The chemical problem at this site is how to cover a greasy helical face that has charged residues along its edge, while also accommodating a neighboring loop with exposed polar groups. The target is a zinc finger DksA/TraR C4-type domain-containing protein from Burkholderiales, and the binder is an 84-residue minibinder. All structures and binding outcomes here come from computation, not experiment.

Target sequence: MRSLLRHRLDDLERRLLDMSQTIDVLLRESAGDSASGWTARDSVPRSRTVETALSEVRTALARFEDGSYGLCGTCGAPIEPERLASRPQVLRCRFCEQQG

Starting binder: QIRIPVLDEDATEEEREKAVKQIKKAVKKIIKAGKKKGPKNLAVALKSIDYLADLLIAIMSGGYTPGPNIELKDNNQTFEATIQ

Structure prediction before any mutation:
């Protein structure tokens, strides 16, 4: 089960990186063309969801390395197994996520 | 329009990969459409991309989005994902 979740996280990271890179390349092409009216030096809009998810996935993978995977980052209790099964990148239990 | 299929827990790897490819196509189309009016329209287009990213995460997490089929439609100013 844990090795399957690790593989899912690795694949998710690759796909999120690919999506982030695709967005970045297309935005840079627009900035490089004279057509868009915006510049690459300005704060290029980024997908907040992609960047947040990538950060979550990388944190979860780091927790595999240090042995803390599956523990809530806020309260330290085990994260619900059904949450990990559906979203292996989650970093907090359902209760702590609701508290904000 | 780009339609992204609804997947269930039993979806095959092939079905998931097809959905991922449709999401990538939608992202490219949204960015290309948004750039013709500059950063303001591209920022709005990125909100649609955030929705598609949530869908990608659900598909790749091994769960699924239980919602209806997702359609992208052009509404004059931006691309918009529609849940059916």
């Amino acid at each position: 089960m844990r090795s399957l979740l690790r593989h899912r996280l690795d694949d998710l990271e690759r796909r999120l990186l690919d999506m982030s890179q695709t967005i970045d390349v297309l935005l840079r092409e627009s900035a490089g063309d004279s057509a868009s009216g915006w510049t690459a030096r300005d704060s290029v809009p980024r997908s907040r969801t992609v960047e947040t998810a990538l950060s979550e996935v990388r944190t979860a993978l780091a927790r595999f390395e240090d042995g803390s995977y599956g523990l809530c980052g806020t309260c330290g209790a085990p994260i619900e197994p059904e949450r990990l099964a559906s979203r292996p990148q989650v970093l907090r239990c359902r209760f702590c996520e609701q508290q904000g | 329009q780009i339609r992204i299929p609804v997947l269930d827990e039993d979806a095959t790897e092939e079905e998931r990969e097809k959905a991922v490819k449709q999401i990538k196509k939608a992202v490219k189309k949204i960015i290309k459409a948004g750039k013709k009016k500059g950063p303001k329209n591209l920022a709005v287009a990125l909100k649609s991309i955030d929705y598609l990213a949530d869908l990608l995460i659900a598909i790749m997490s091994g769960g699924y989005t239980p919602g209806p089929n997702i359609e992208l439609k052009d509404n004059n100013q931006t691309f918009e994902a529609t849940i059916q």

The binder meets the target with two helices. Helix 1 runs along the target helix from R15 to L26, while helix 2 reaches from target W38 past S47 and T49 to L12 and R8. Each mutant is made from, and compared with, the best design so far, called the working design. Replacements always refer to the binder.

## Mutant 1: V20I

Binder V20, in helix 1, rests against target R15. Lengthening it to isoleucine leaves predicted binding about the same, so it is not kept. I20 only grazes R15, and binder S61 picks up a contact with target R87. The extra methylene apparently finds little to bury.

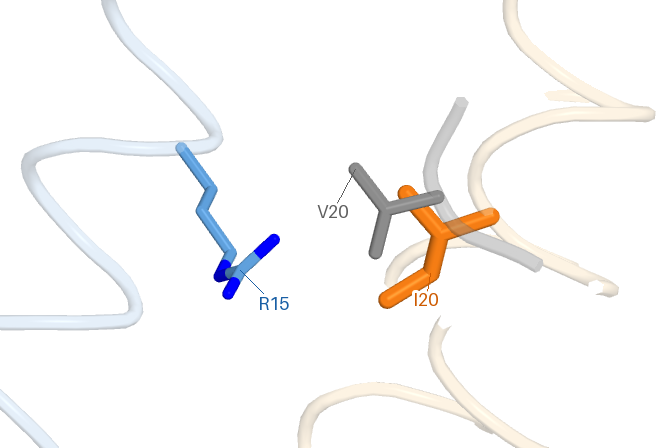
V20I beside target R15, with the old side chain in gray, the new one in orange and target residues in blue. These views use one predicted model apiece and draw its polar contacts as dashes; the discussion ignores those that don't recur across predictions.

## Mutant 2: L42A/I57R

Both positions are in helix 2, where L42 lies against target L27 and W38, and I57 against target A53. The mutant scores below the working design and is dropped. The complex cannot be placed reliably, so its contacts are unknown. Alanine removes nonpolar surface and arginine brings charge to a nonpolar contact, and either could be responsible.

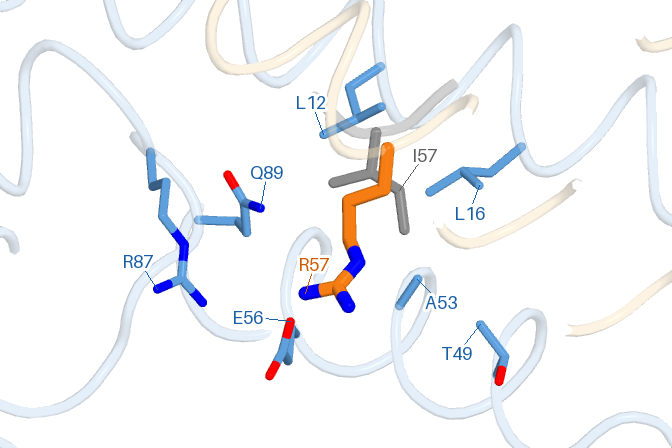
I57R with target L12, L16, T49, A53, E56, R87 and Q89.

## Mutant 3: I57Y

Here I57, the neighbor of target A53, changes alone. Tyrosine is predicted to diminish binding and is discarded. Again no dependable structure emerges. A plausible reading is that this spot suits a compact aliphatic side chain better than a large ring with a polar tip.

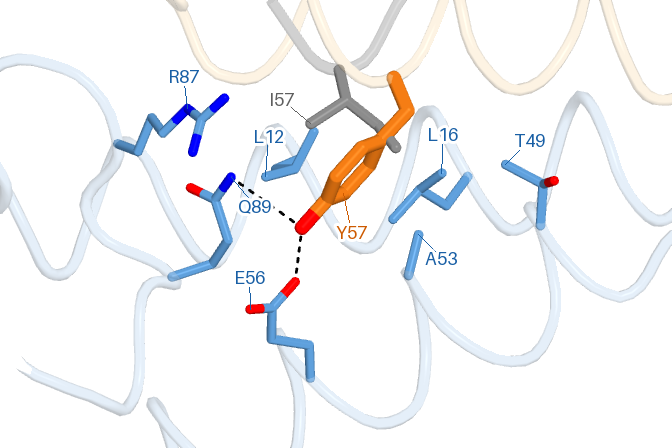
I57Y among target L12, L16, T49, A53, E56, R87 and Q89.

## Mutant 4: S61N

Binder S61, toward the end of helix 2, has a backbone hydrogen bond to target R8. Asparagine gives a predicted gain and enters the working design. N61 sits against target S86 in place of the R8 bond, and binder I57 now reaches target L16. The longer polar side chain may settle this end of the helix into a better fit.

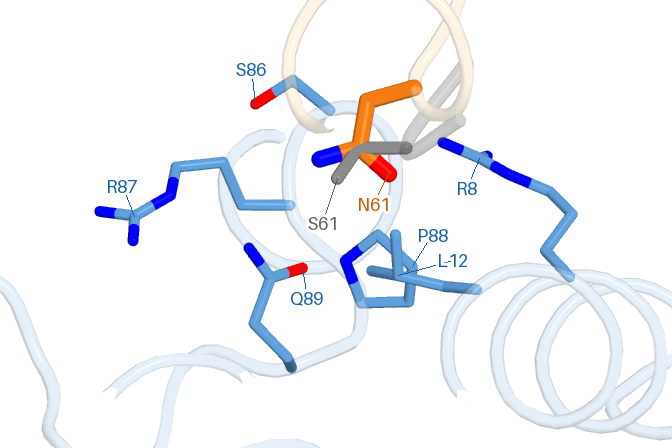
S61N with target R8, L12, S86, R87, P88 and Q89.

## Mutant 5: V20I

With N61 present, binder V20 makes only glancing contact with target R15. Isoleucine scores level with valine, and the working design is unchanged. I20 does lean more fully on R15, but that contact alone seems to be worth little.

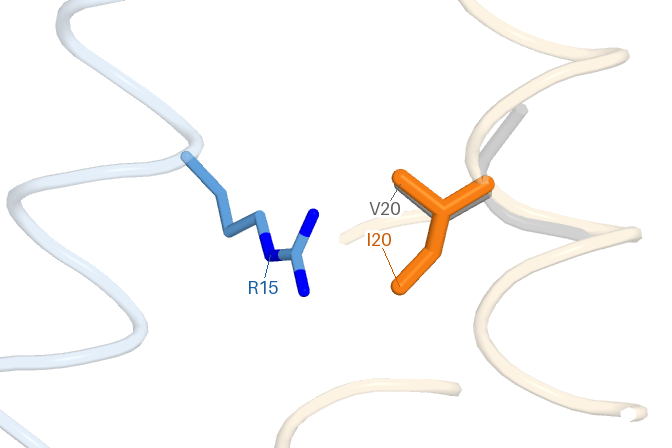
V20I next to target R15.

## Mutant 6: I23V/D50A

Binder I23, in helix 1, just brushes target M19. D50, in helix 2, hydrogen-bonds to target S47 and the backbone of R48 and T49, and also touches S47 and T49. The pair produces a large predicted loss and is rejected.

There is no trustworthy model to inspect. D50A is the likelier cause, because a carboxylate can accept hydrogen bonds from exposed backbone NH groups at the start of a helix, and alanine's methyl cannot. Neither replacement is tested alone, however.

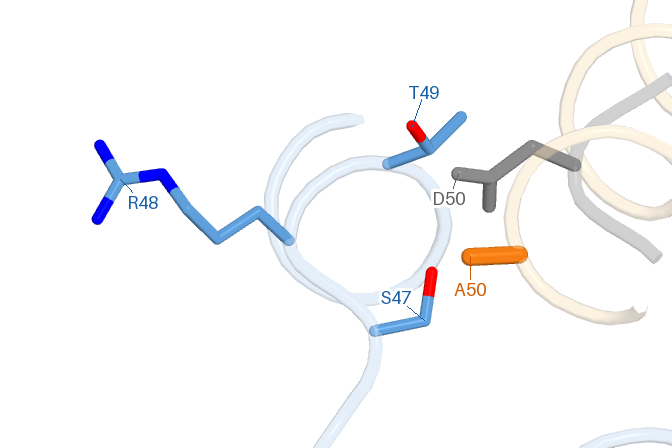
D50A with target S47, R48 and T49.

## Mutant 7: V27I/I57T

V27, in binder helix 1, lightly touches target M19 and I23, while I57 contacts target L16 and A53. This mutant scores far below the working design and is set aside. Its binding geometry is uncertain. Threonine is smaller and more polar than isoleucine, which fits the idea that position 57 needs a mid-sized aliphatic group, but crowding from V27I could also contribute.

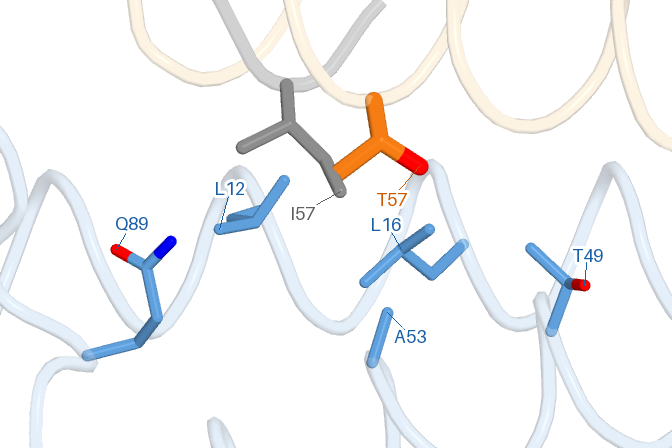
I57T with target L12, L16, T49, A53 and Q89.

## Mutant 8: V20I/L42I

Binder V20 still skims target R15, and L42 contacts target L27 and W38. The double mutant outperforms the working design in silico, and both replacements carry forward.

I20 rests on R15, I42 contacts target L27 and P45, and binder I31 gains target L27. Since V20I alone made no difference on this background, the gain probably comes from L42I or from the combination. Moving the side-chain branch nearer the backbone may improve the fit around target L27.

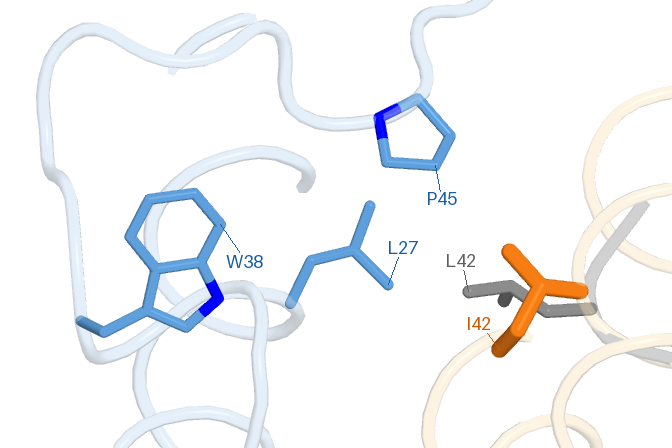
L42I with target L27, W38 and P45.

## Mutant 9: I49V

Binder I49, in helix 2, is in marginal contact with target I23 and S47. Trimming it to valine is predicted to boost binding, so V49 stays.

Its own contacts remain just as light. Elsewhere, binder V27 settles onto target M19 and I23, and K32 reaches target L26, while L56 loses target R15. The smaller side chain may let helix 1 seat more closely.

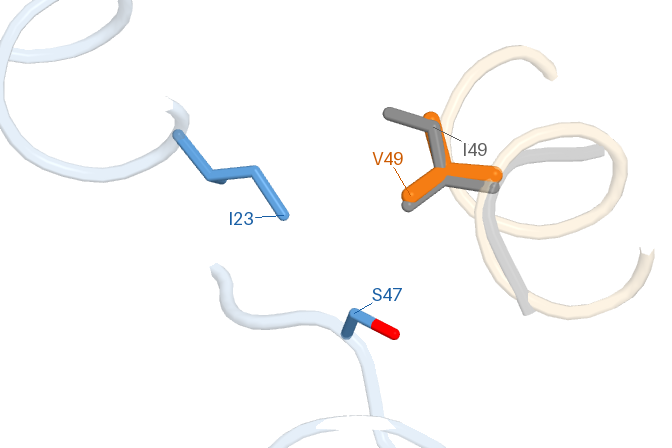
I49V near target I23 and S47.

## Mutant 10: T65P

T65 lies in a binder loop with no persistent target contact. Proline makes no appreciable difference to the prediction and is not adopted. It also stays clear of the target, so the loop appears to tolerate the stiffer backbone without benefiting.

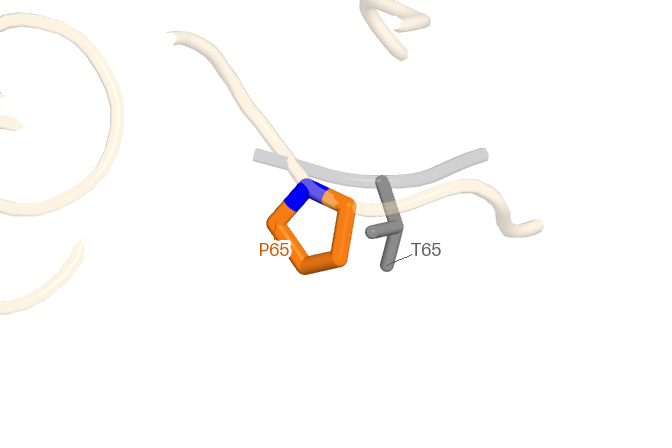
T65P, with no target residue near enough to draw.

## Mutant 11: K24E/K28E

In binder helix 1, K24 forms a salt bridge with target D18 and touches T22, while K28 lies across target T22 and L26. Reversing both charges leaves the mutant scoring about even, and the lysines stay.

E24 bridges to target R15 but sits near the like charge of D18, and E28 retains only L26. Binder N61 gains contact with target S86, including a hydrogen bond to its backbone, while I57 loses target A53. These gains and losses may simply cancel.

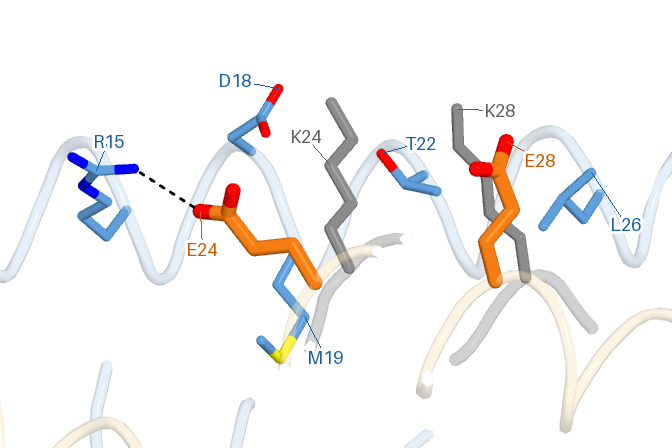
K24E/K28E with target R15, D18, M19, T22 and L26.

## Mutant 12: K28E/N75G

Binder K28 contacts target T22 and L26, and loop residue N75 has no lasting target contact. Predicted binding holds steady, and neither replacement is kept. E28 touches the same residues as lysine, while G75 remains off the interface. Position 28 probably contributes through its carbon stem more than its charge.

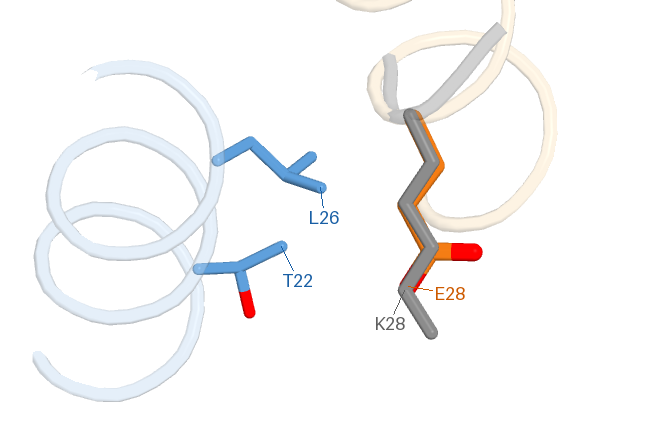
K28E beside target T22 and L26.

## Mutant 13: I31M/K32R

In binder helix 1, I31 lies against target I23, L26 and L27, and K32 against target L26. This mutant scores above the working design and replaces it.

M31 contacts target I23 and L27, and R32 keeps L26. Binder K35 trades its packing against target L26 for a hydrogen bond to the backbone of L27. Binder L56 regains target R15, and N61 touches S86. Flexible methionine may let this end of the helix adjust, but its effect cannot be separated from that of arginine.

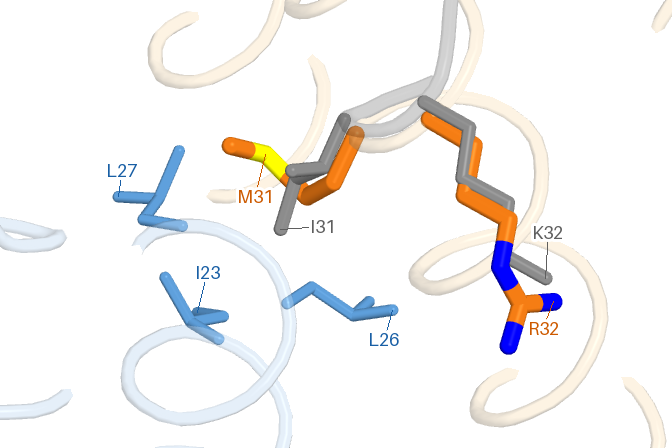
I31M/K32R with target I23, L26 and L27.

## Mutant 14: L46M

Binder L46, in helix 2, nestles against target P45, R46 and S47. Methionine underperforms in silico, so leucine stays.

M46 keeps those neighbors, and binder M31 gains target L26. However, V27 loses target I23, and K35 loses its hydrogen bonds to the backbone of target L27 and E29. The longer, unbranched side chain may disturb the seating of helix 1.

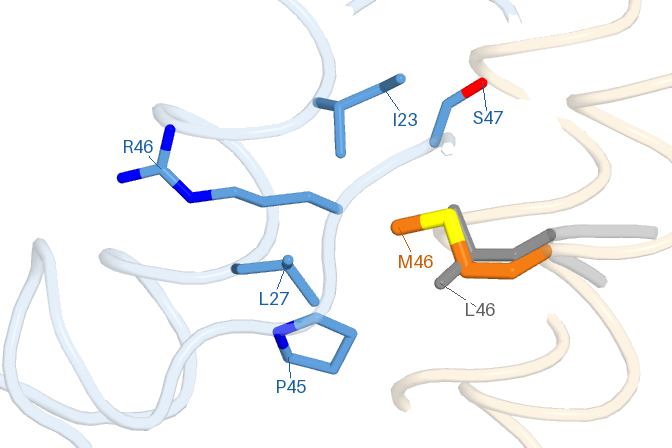
L46M with target I23, L27, P45, R46 and S47.

## Mutant 15: L72E

L72 is a binder loop residue that makes no consistent contact with the target. Glutamate brings a predicted loss and is rejected. E72 is also off the interface, although binder K35 loses its bond to the target L27 backbone. The contacts do not readily explain this result; leucine may be supporting the binder's own fold.

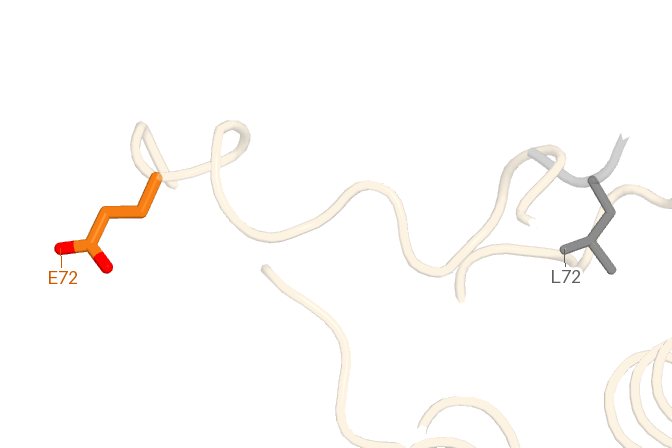
L72E, with the previous binder overlaid on the new pose and no target residue close enough to draw.

## Mutant 16: E17T

Binder E17, in helix 1, forms a salt bridge with target R15. The threonine mutant scores below the working design, so E17 remains. T17 scarcely reaches R15, and binder K35 again loses its bond to the target L27 backbone. Threonine likely lacks both the length and the charge to pair with the arginine.

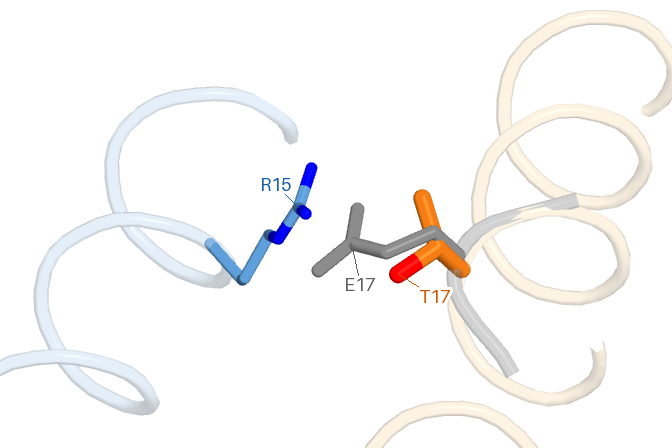
E17T beside target R15.

## What the predictions favor

The best design is mutant 13, which carries V20I/I31M/K32R/L42I/I49V/S61N. It scores far above the starting binder, and its interface is predicted with confidence.

Final binder: QIRIPVLDEDATEEEREKAIKQIKKAVKKIMRAGKKKGPKNIAVALKSVDYLADLLIAIMNGGYTPGPNIELKDNNQTFEATIQ

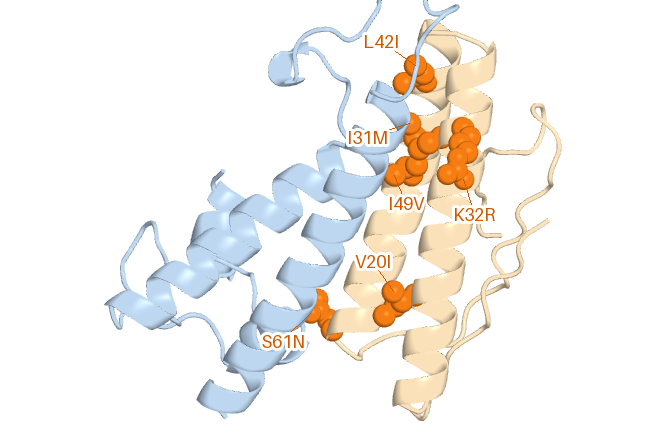
The final complex, with the target in pale blue, the binder in pale orange and side chains that differ from the start as orange spheres.

The predictions favor mid-sized nonpolar side chains across the center of this site. Binder V27, M31 and I42 cover target M19, I23, L27, W38 and P45, while L46 fits against the P45 to S47 loop. Binder L56, I57 and M60 cover target L12, L16, A53 and the stem of R15. Valine is preferred to isoleucine at binder position 49, apparently because it leaves room for its neighbors.

Around that center, the models favor an acid at binder position 17 for target R15, and asparagine at 61 beside target S86. They retain D50 for target S47 and the R48 and T49 backbone, and K35 for the backbone around target L27, though neither is tested alone. Binder positions 24 and 28 tolerate a joint charge reversal.

On this evidence, avoid bulky or polar groups at binder position 57, methionine at 46, and a short neutral residue at 17. Be wary of removing the carboxylate at 50, or of putting a charge at 72, even though that position lies away from the target.